# Reshaping an antibody Fv against a bacterial DUF5615 protein

The binder covers a compact patch on a bacterial DUF5615 domain-containing protein. A helix presents a tryptophan and an isoleucine among several charged side chains, then gives way to a loop that carries a glutamate and lies beside two strands.

Target sequence: MTVLLDENIPRKLKWRLIERGIEVVTVPEREWAGVKNGELLRRAEDEFDVLLTMDQGIEHQRNIASQALGIVIVVAPNNEYETLLPLVPEMEVALRQVKTGTVVFVVA

Starting antibody Fv: VH: EVQLQQPGPVLVKPGPSVKISCKASGFTFTKVYIHWVKQSHGKSLEWIGLVDPADGKTYYNQQFKGKATLTVDTSSSTAYMDLNSLTSEDSAVYYCTRSGIASKVIGVWGTGTTVTVSS VL: QIVLTQSPALMAASPGEKVTITCSVSSSVKTDYFHWYQQKSETSPKPWIYGASTPASGVPVRFSGSGSGTSYSLTISSMEAEDAATYYCQQYEGRLFTFGGGTKLEIK

The two are predicted to dock like this:
């Protein structure tokens, strides 16, 4: 399983997920920074199994059921590393459970 | 438990070749890269190359092309490194290691095999 | 081929001293592709600091990393006996991986 980490999630979280055995690549690593949600989803489904994001607008973007991609949306007061770090165990569970074409939420 | 198991020390003569095994367990062998690393004199680390077990493709450090050959047997989840034309310069500890295909972090190291090439 | 040059090759420090180890890279690399490893006697190396600046889980808070481009450092704010080890910098670019020559750190 390979996860694309959206640019609204702090890069430091990548390393915590990698330590848990989850393959993670960031949007900036692909040089996709600033790519709009529709195009981002189209690119991601070719290379990745799951998108991990804080952009709740993704849920309503295009027909997700037809995508070869699972989506995990993190809902938290802010995107600071210290705020998100306690959620890493719950993120791991969601990332391993999410099915292609579905959305799962991780809420603080 | 995630493991990369290698044989114990090997004593060989100059000239022929040696083949070192690396038995993987506790993870999906075809979803990682297997790397090999040489450590001379307990100090310097030299990356030899990697193999993708899914298709057998290999990528080598230029300094080791022609010296090392990396192969896999997916049915036994085992990687191999063959060192040819042995000289005393090949005496070292050799590690097999695992990285992610996308993340490429070398996070799992094998037990190491000491190769001693004696005259 | 990218060359990593560590300095010093060998040093000793008393308990409580600040330690700085440097790694120079022959051409600019991305911080996400730069890591530090620790190796103690009779053991395999292990990841110590990811992406130039993010300590691995379980690494004491006295360890930090910094740098970008061609110049990187590992700092121990207050040396302890258990920190005696050899430290390696490592980078990758494309499919090629390179290690530094190591810095052996001893306790006085």
């Amino acid at each position: 399983m390979t996860v694309l980490l959206d640019e609204n999630i702090p890069r430091k979280l990548k390393w915590r997920l990698i330590e848990r055995g989850i393959e993670v690549v960031t949007v900036p690593e692909r040089e996709w920074a600033g790519v709009k949600n529709g195009e981002l989803l189209r690119r991601a489904e070719d290379e990745f199994d799951v998108l991990l994001t804080m952009d709740q607008g993704i849920e309503h973007q295009r027909n997700i059921a037809s995508q070869a991609l699972g989506i995990v949306i993190v809902v938290a007061p802010n995107n600071e590393y210290e705020t998100l770090l306690p959620l890493v165990p719950e993120m791991e569970v969601a990332l391993r459970q999410v099915k292609t074409g579905t959305v799962v939420f991780v809420v603080a | 438990e995630v493991q990369l198991q290698q044989p114990g020390p090997v004593l060989v003569k100059p000239g022929p070749s040696v083949k070192i095994s690396c038995k993987a367990s506790g993870f999906t062998f075809t979803k990682v890269y297997i790397h090999w690393v040489k450590q001379s004199h307990g100090k310097s680390l030299e990356w030899i190359g990697l193999v993708d077990p899914a298709d057998g493709k290999t990528y080598y450090n230029q300094q080791f092309k022609g010296k090392a050959t990396l192969t896999v047997d997916t049915s036994s989840s085992t990687a191999y490194m063959d060192l040819n034309s042995l000289t005393s310069e090949d005496s070292a500890v050799y590690y097999c290691t695992r990285s992610g295909i996308a993340s490429k972090v070398i996070g799992v190291w094998g037990t190491g095999t000491t190769v001693t090439v004696s005259s | 081929q990218i060359v990593l040059t560590q300095s010093p090759a060998l040093m000793a420090a008393s308990p409580g001293e600040k330690v700085t180890i440097t790694c120079s890279v022959s051409s600019s690399v991305k911080t996400d592709y730069f890591h530090w490893y620790q190796q103690k006697s009779e053991t395999s190396p292990k990841p110590w600091i990811y992406g130039a600046s993010t300590p691995a889980s379980g690494v004491p808070v006295r360890f930090s990393g910094s740098g970008s481009g061609t110049s990187y450092s590992l700092t121990i704010s207050s040396m302890e006996a258990e920190d005696a080890a050899t430290y390696y910098c490592q980078q990758y670019e494309g499919r090629l991986f390179t290690f530094g020559g190591g810095t052996k750190l001893e306790i006085k």

All structures and binding effects here are computed, not measured, and may be mistaken.

Binder residues carry H: for the heavy chain or L: for the light chain, and target residues have no prefix. Numbering is sequential along each chain and follows no antibody scheme. Each variant is built on and compared with the reference, the best design so far.

## CDR-H3 and the target loop

The first mutation is H:Ile101Lys, in CDR-H3, where the isoleucine's backbone hydrogen-bonds to Glu23. Against the reference, the predicted result is better, and the lysine is carried forward. It makes the same backbone bond and adds no contact. A positive charge near the acidic Glu23 may help through longer-range attraction.

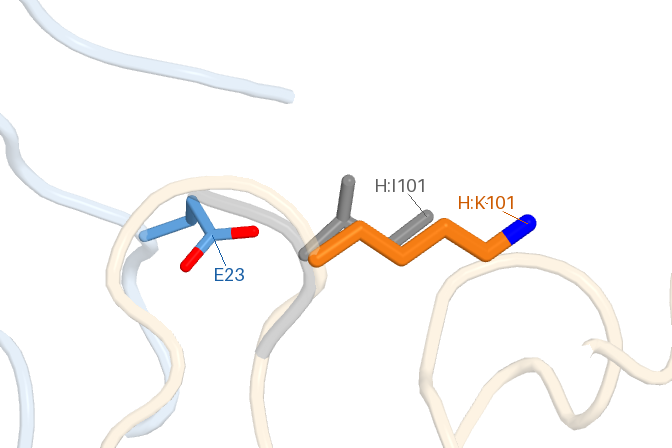
H:Ile101Lys beside Glu23, with the old side chain in gray, the new one in orange and the target in blue. Dashes in these pictures mark polar contacts in a single prediction; a bond that most other predictions lack is treated as absent in the text.

The next variant pairs H:Gly100Leu with H:Ala102Lys. The glycine only grazes Glu23, while the alanine rests against it and bonds to it through the backbone. This binder is a weaker predicted hit than the reference and is set aside. The leucine reaches Ile18 and Glu23, and the lysine adds Thr2 and Val25 while keeping the alanine's contacts. The added contacts do not explain the decline, and neither mutation can be singled out.

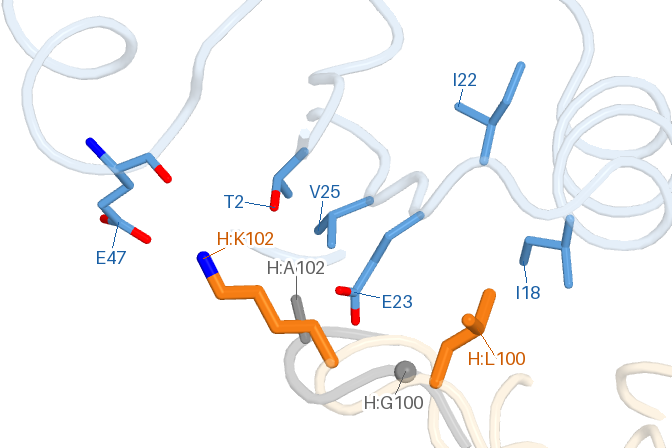
H:Gly100Leu and H:Ala102Lys among target residues Thr2, Ile18, Ile22, Glu23, Val25 and Glu47.

## Around the target helix and nearby strands

L:Gly51Pro changes a CDR-L2 glycine whose backbone hydrogen-bonds to Arg11. The variant is predicted to underperform the reference by a wide margin, so glycine stays. No reliable bound arrangement emerges. Proline restricts the backbone and may exclude a conformation that this loop needs.

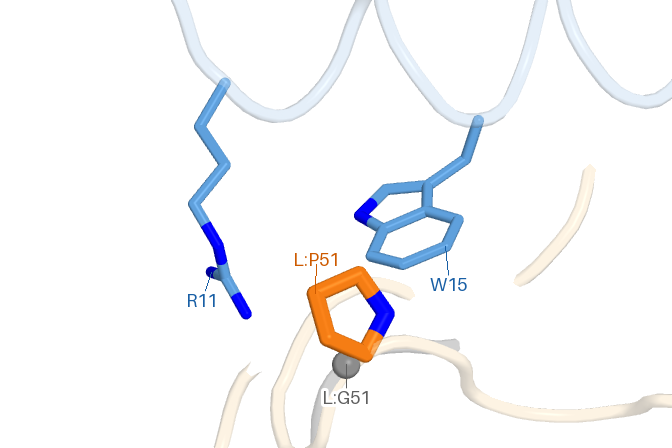
L:Gly51Pro, laid onto the earlier design's pose, near Arg11 and Trp15.

In CDR-H3, H:Val105Met replaces a valine nestled against Trp15 and Ile18. Compared with the reference, modelled binding is far worse, and valine is retained. Methionine still meets Trp15 but loses Ile18. Both side chains are hydrophobic, so shape is the likely issue: a short, branched group may fit here better than a long, flexible one.

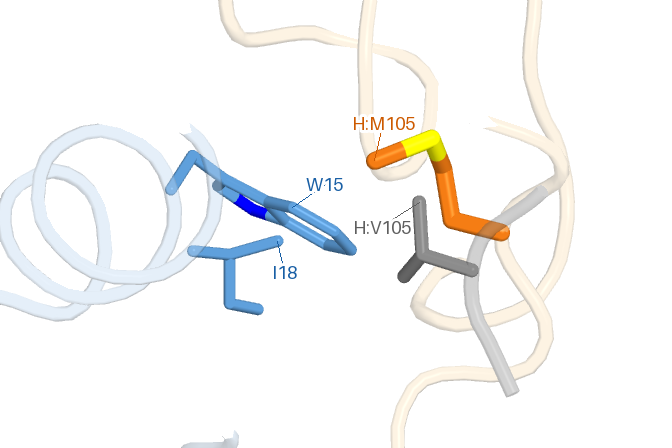
H:Val105Met with target residues Trp15 and Ile18.

H:Ala102Pro comes together with L:Tyr33Ser. The alanine has its packing and backbone bond with Glu23, and the CDR-L1 tyrosine brushes Glu29. The pair gives a much weaker predicted hit than the reference and is dropped. Proline lies against Glu23 and Val25, serine has no lasting contact, and the backbone bonds from both H:101 and H:102 to Glu23 disappear. Proline has no amide hydrogen to donate, which makes it a plausible cause, although the serine may contribute.

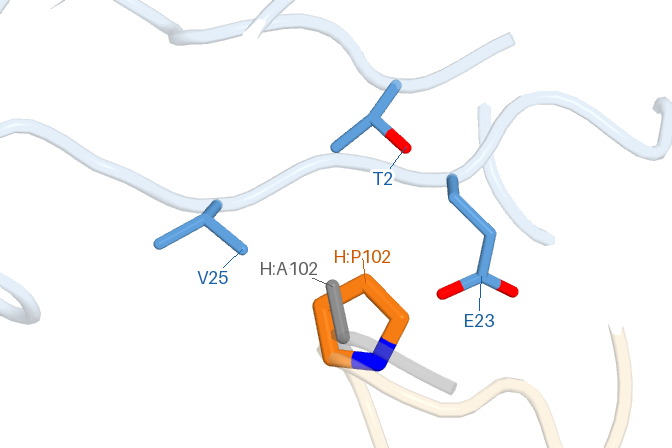
H:Ala102Pro with target residues Thr2, Glu23 and Val25.

## The light-chain framework opposite Trp15 and Glu19

Another variant combines L:Tyr33Phe, at the light contact with Glu29, and L:Tyr50Arg. The framework residue L:Tyr50 lies against Trp15 and Glu19 and hydrogen-bonds to the latter. This binder is expected to fall far short of the reference, and neither mutation is kept. It cannot be placed on the target with confidence. Arginine could in principle pair with Glu19, but that possibility does not appear to compensate for what the two mutations remove.

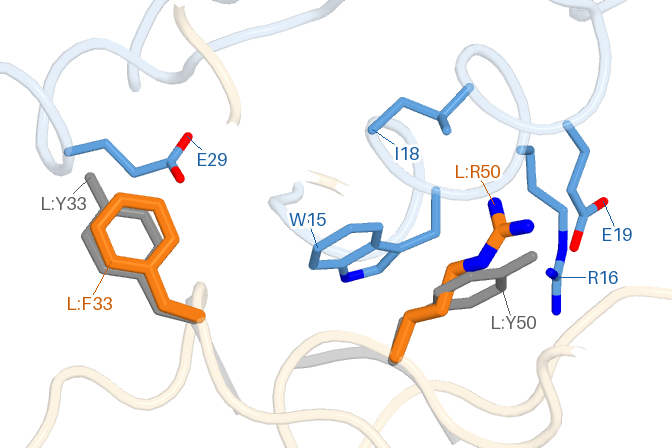
L:Tyr50Arg and L:Tyr33Phe with Trp15, Arg16, Ile18, Glu19 and Glu29 of the target.

H:Lys101Asn with L:Tyr50Trp changes the lysine whose backbone binds Glu23 and the tyrosine that spans Trp15 and Glu19. Relative to the reference, the prediction is far worse, and the variant is discarded. There is no dependable pose to inspect. Tryptophan is aromatic but bulkier than tyrosine and lacks its hydroxyl, and losing the lysine's charge could add to the cost.

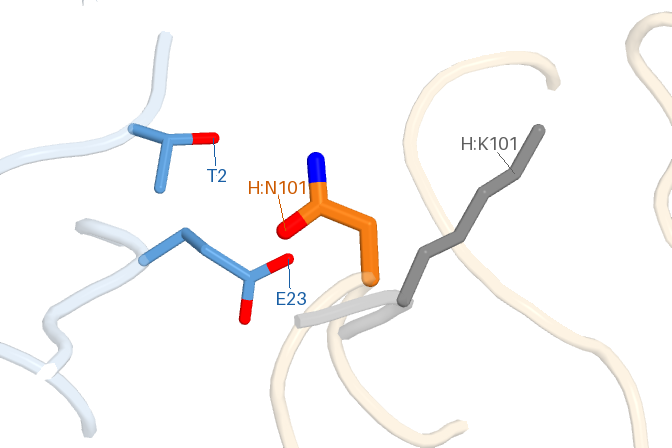
H:Lys101Asn, superimposed on the earlier design's pose, near Thr2 and Glu23.

L:Tyr50Asp and L:Ser57Ala alter two partners of Glu19: the tyrosine, which also touches Trp15, and a CDR-L2 serine that bonds through both backbone and side chain. The result is a far weaker computed hit, so the reference stands. Its placement on the target is uncertain. Aspartate would bring negative charge toward Glu19 and alanine has no hydroxyl, so either could hurt.

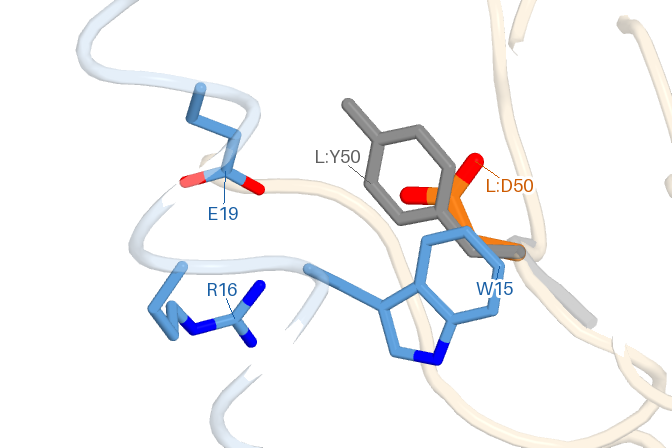
L:Tyr50Asp with target residues Trp15, Arg16 and Glu19.

## The heavy-chain loops and CDR-L2

H:Ala102Ile and H:Gly107Val both enlarge CDR-H3 residues. The alanine contacts Glu23, whereas the glycine has no regular partner on the target. This binder is predicted to outbind the reference, and both mutations are carried forward. Isoleucine keeps the backbone bond to Glu23 and meets Thr2, while valine just reaches Glu19. Elsewhere, L:Asp32 gains contact with Trp15, and L:Ser57 loses its side-chain bond to Glu19. The branched residues may add packing or steady the loop, but their shares cannot be separated.

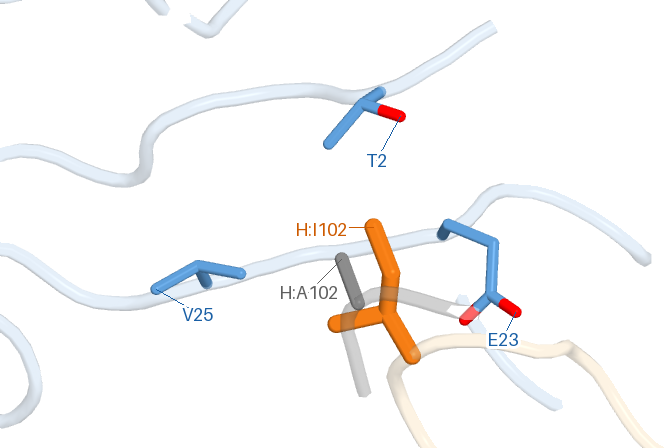
H:Ala102Ile with target residues Thr2, Glu23 and Val25.

H:Lys31Asn changes a CDR-H1 residue with no persistent target contact. Set against the reference, predicted binding is about equivalent, and the mutation is not adopted. Asparagine finds no partner either, as might be expected outside the interface.

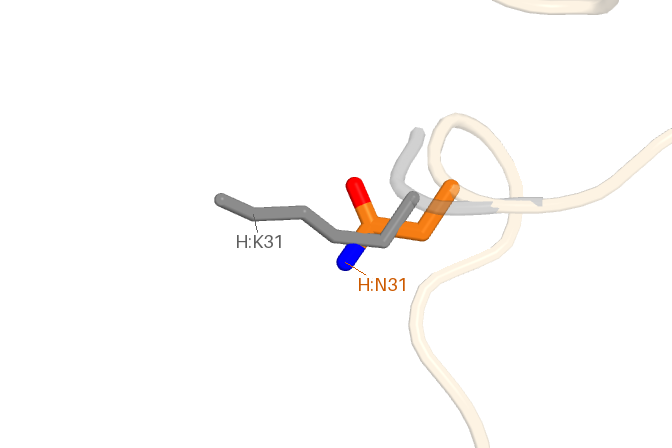
H:Lys31Asn, with no target residue close enough to be drawn.

H:Lys101Leu and L:Ser57Ile put hydrophobic side chains on residues whose backbones bond to Glu23 and Glu19, respectively. The variant is a much weaker predicted hit than the reference and goes no further. Both backbone bonds survive, the isoleucine leans on Glu19, and L:Asp32 trades contact with Trp15 for contact with Glu29. Losing a positive charge near Glu23 and bringing two acids together are both possible costs.

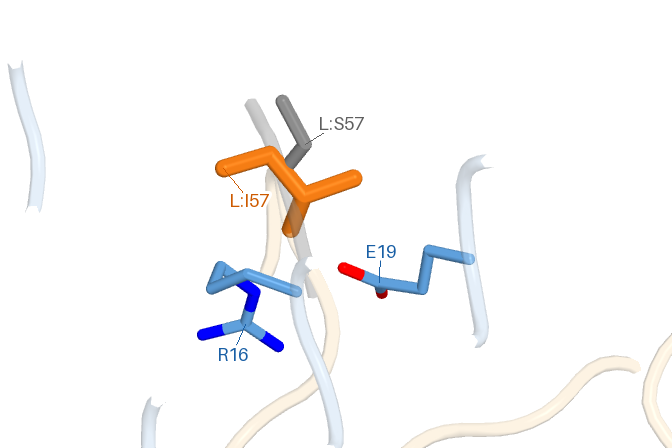
L:Ser57Ile with target residues Arg16 and Glu19.

H:Gly100Leu is now paired with L:Pro55Leu in CDR-L2. In the reference, the glycine skims Glu23 and the proline skims Arg16. The binder is expected to outbind the reference and takes its place, with both mutations. H:Leu100 settles across Ile18, Gly21, Ile22 and Glu23, while L:Leu55 remains marginal to Arg16. H:Ile102 gains packing with Glu23 and Val25, and H:Val105 loses Ile18.

Broader coverage of the target loop is a plausible reason. Yet H:Gly100Leu fares worse in the earlier variant with H:Ala102Lys, so its value may depend on its neighbours, and L:Pro55Leu may also matter.

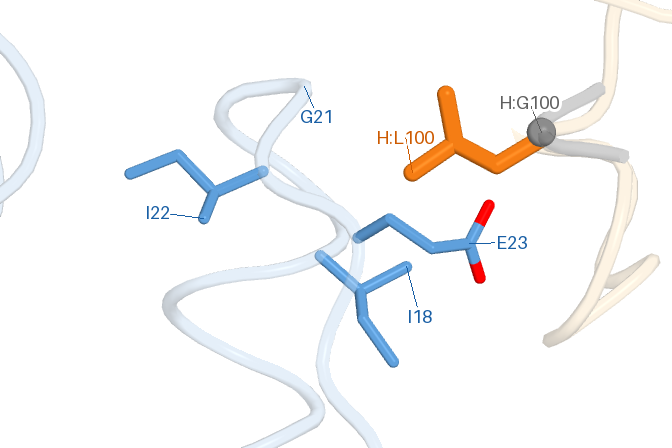
H:Gly100Leu with target residues Ile18, Gly21, Ile22 and Glu23.

H:Lys101Glu reverses the charge of a residue bonded to Glu23, and L:Leu55Phe enlarges one at the fringe of Arg16. Against the reference, the computed outcome is far worse, and both are rejected. The backbone bond to Glu23 persists, L:Phe55 gains one to Arg16, and L:Ser57 recovers its side-chain bond to Glu19, while H:Ile102 loses Val25. Repulsion between H:Glu101 and Glu23 would fit the earlier preference for lysine, though this pair does not isolate it.

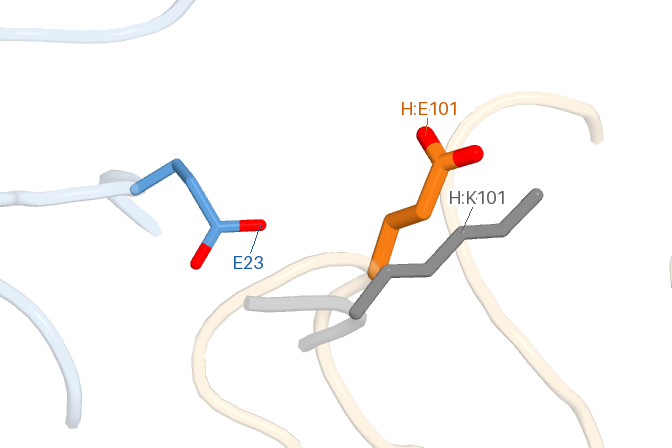
H:Lys101Glu beside target residue Glu23.

## Side chains facing the helix and loop

L:Asp32Glu is tried with L:Tyr50Val. The CDR-L1 aspartate forms salt bridges with Arg11 and Lys14, touches Trp15 and sits near Glu29, and the tyrosine spans Trp15 and Glu19. The variant is predicted to underperform the reference greatly and is not kept. Glutamate loses both salt bridges and Trp15 but stays near the like-charged Glu29, and valine holds only Trp15. H:Leu100 also loses Ile22. These losses probably outweigh the new hydrogen bonds from L:Leu55 to Arg16 and L:Ser57 to Glu19.

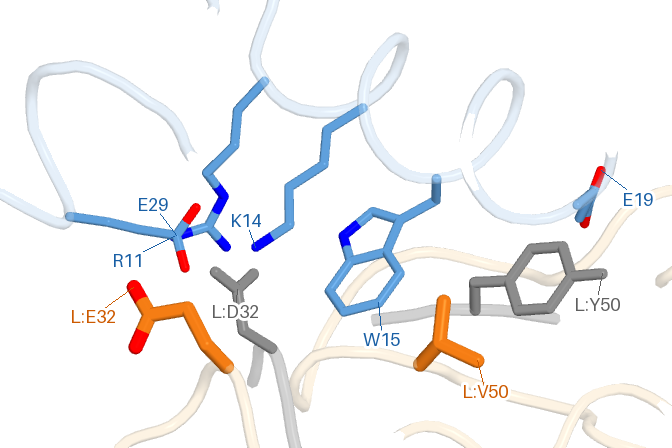
L:Asp32Glu and L:Tyr50Val with Arg11, Lys14, Trp15, Glu19 and Glu29 of the target.

L:Tyr50Thr alone replaces the ring that contacts Trp15 and Glu19. This binder is a far weaker predicted hit than the reference, so tyrosine remains. No trustworthy pose is found, but here the decline belongs to a single mutation. Threonine has a hydroxyl, yet is probably too short to cover Trp15 and reach Glu19 at once.

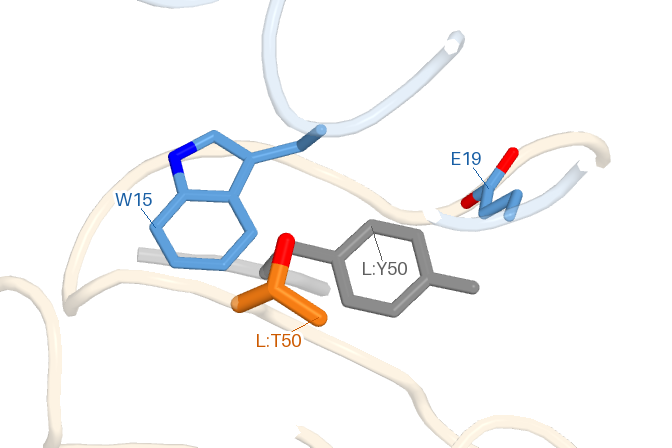
L:Tyr50Thr with target residues Trp15 and Glu19.

H:Leu100Gln with L:Leu55Phe changes the leucine covering Ile18 and Gly21 through Glu23, and the one grazing Arg16. The binder is expected to trail the reference by a large margin, and neither mutation is retained. Glutamine still touches Ile18 and Glu23 and bonds to the backbone of Ile22. L:Phe55 bonds to Arg16, L:Ser57 regains its side-chain bond, and H:Val105 regains Ile18. However, H:Ser103 loses its packing with Ile18 and both hydrogen bonds to Glu23. That disruption is a likely cost, though it cannot be assigned to either mutation alone.

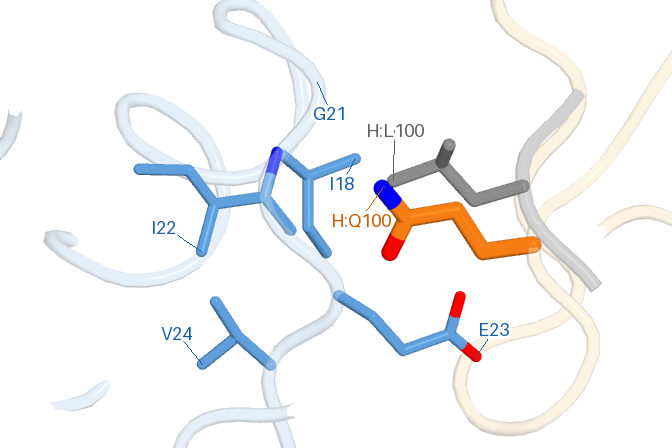
H:Leu100Gln with target residues Ile18, Gly21, Ile22, Glu23 and Val24.

## The whole interface

The best design carries H:Gly100Leu, H:Ile101Lys, H:Ala102Ile, H:Gly107Val and L:Pro55Leu. It is predicted to bind far better than the starting Fv, and its interface is modelled with confidence.

Final sequence: VH: EVQLQQPGPVLVKPGPSVKISCKASGFTFTKVYIHWVKQSHGKSLEWIGLVDPADGKTYYNQQFKGKATLTVDTSSSTAYMDLNSLTSEDSAVYYCTRSLKISKVIVVWGTGTTVTVSS VL: QIVLTQSPALMAASPGEKVTITCSVSSSVKTDYFHWYQQKSETSPKPWIYGASTLASGVPVRFSGSGSGTSYSLTISSMEAEDAATYYCQQYEGRLFTFGGGTKLEIK

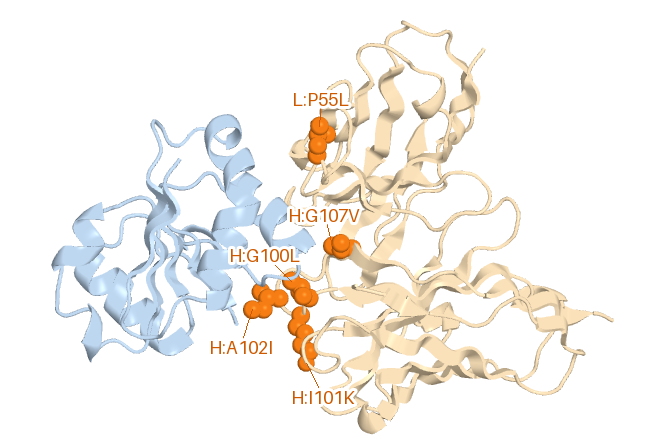
The final complex, with the target in pale blue, the binder in pale orange and side chains that differ from the start as orange spheres.

At the target loop, the predictions favor a CDR-H3 that holds Glu23 through the backbones of H:101 to H:103 and the hydroxyl of H:Ser103. They prefer positively charged lysine at H:101. Hydrophobic H:Leu100, H:Ile102 and H:Val107 extend the packing over the loop, Val25 and Glu19, although these, like L:Leu55, are supported only in pairs.

Along the helix, they favor compact H:Val105 and aromatic, hydrogen-bonding L:Tyr50 against Trp15, which L:His35 and L:Thr54 also touch. They retain flexible L:Gly51, the short acid L:Asp32 opposite Arg11 and Lys14, and L:Ser57 beside Glu19.

The clearest things to avoid are replacing L:Tyr50, proline at L:51 and methionine at H:105. Paired mutations also argue against proline at H:102, glutamine at H:100, a neutral or acidic H:101, glutamate at L:32 and phenylalanine at L:55. Above all, the predictions favor added packing that leaves the network around Glu23 and the tyrosine over Trp15 intact.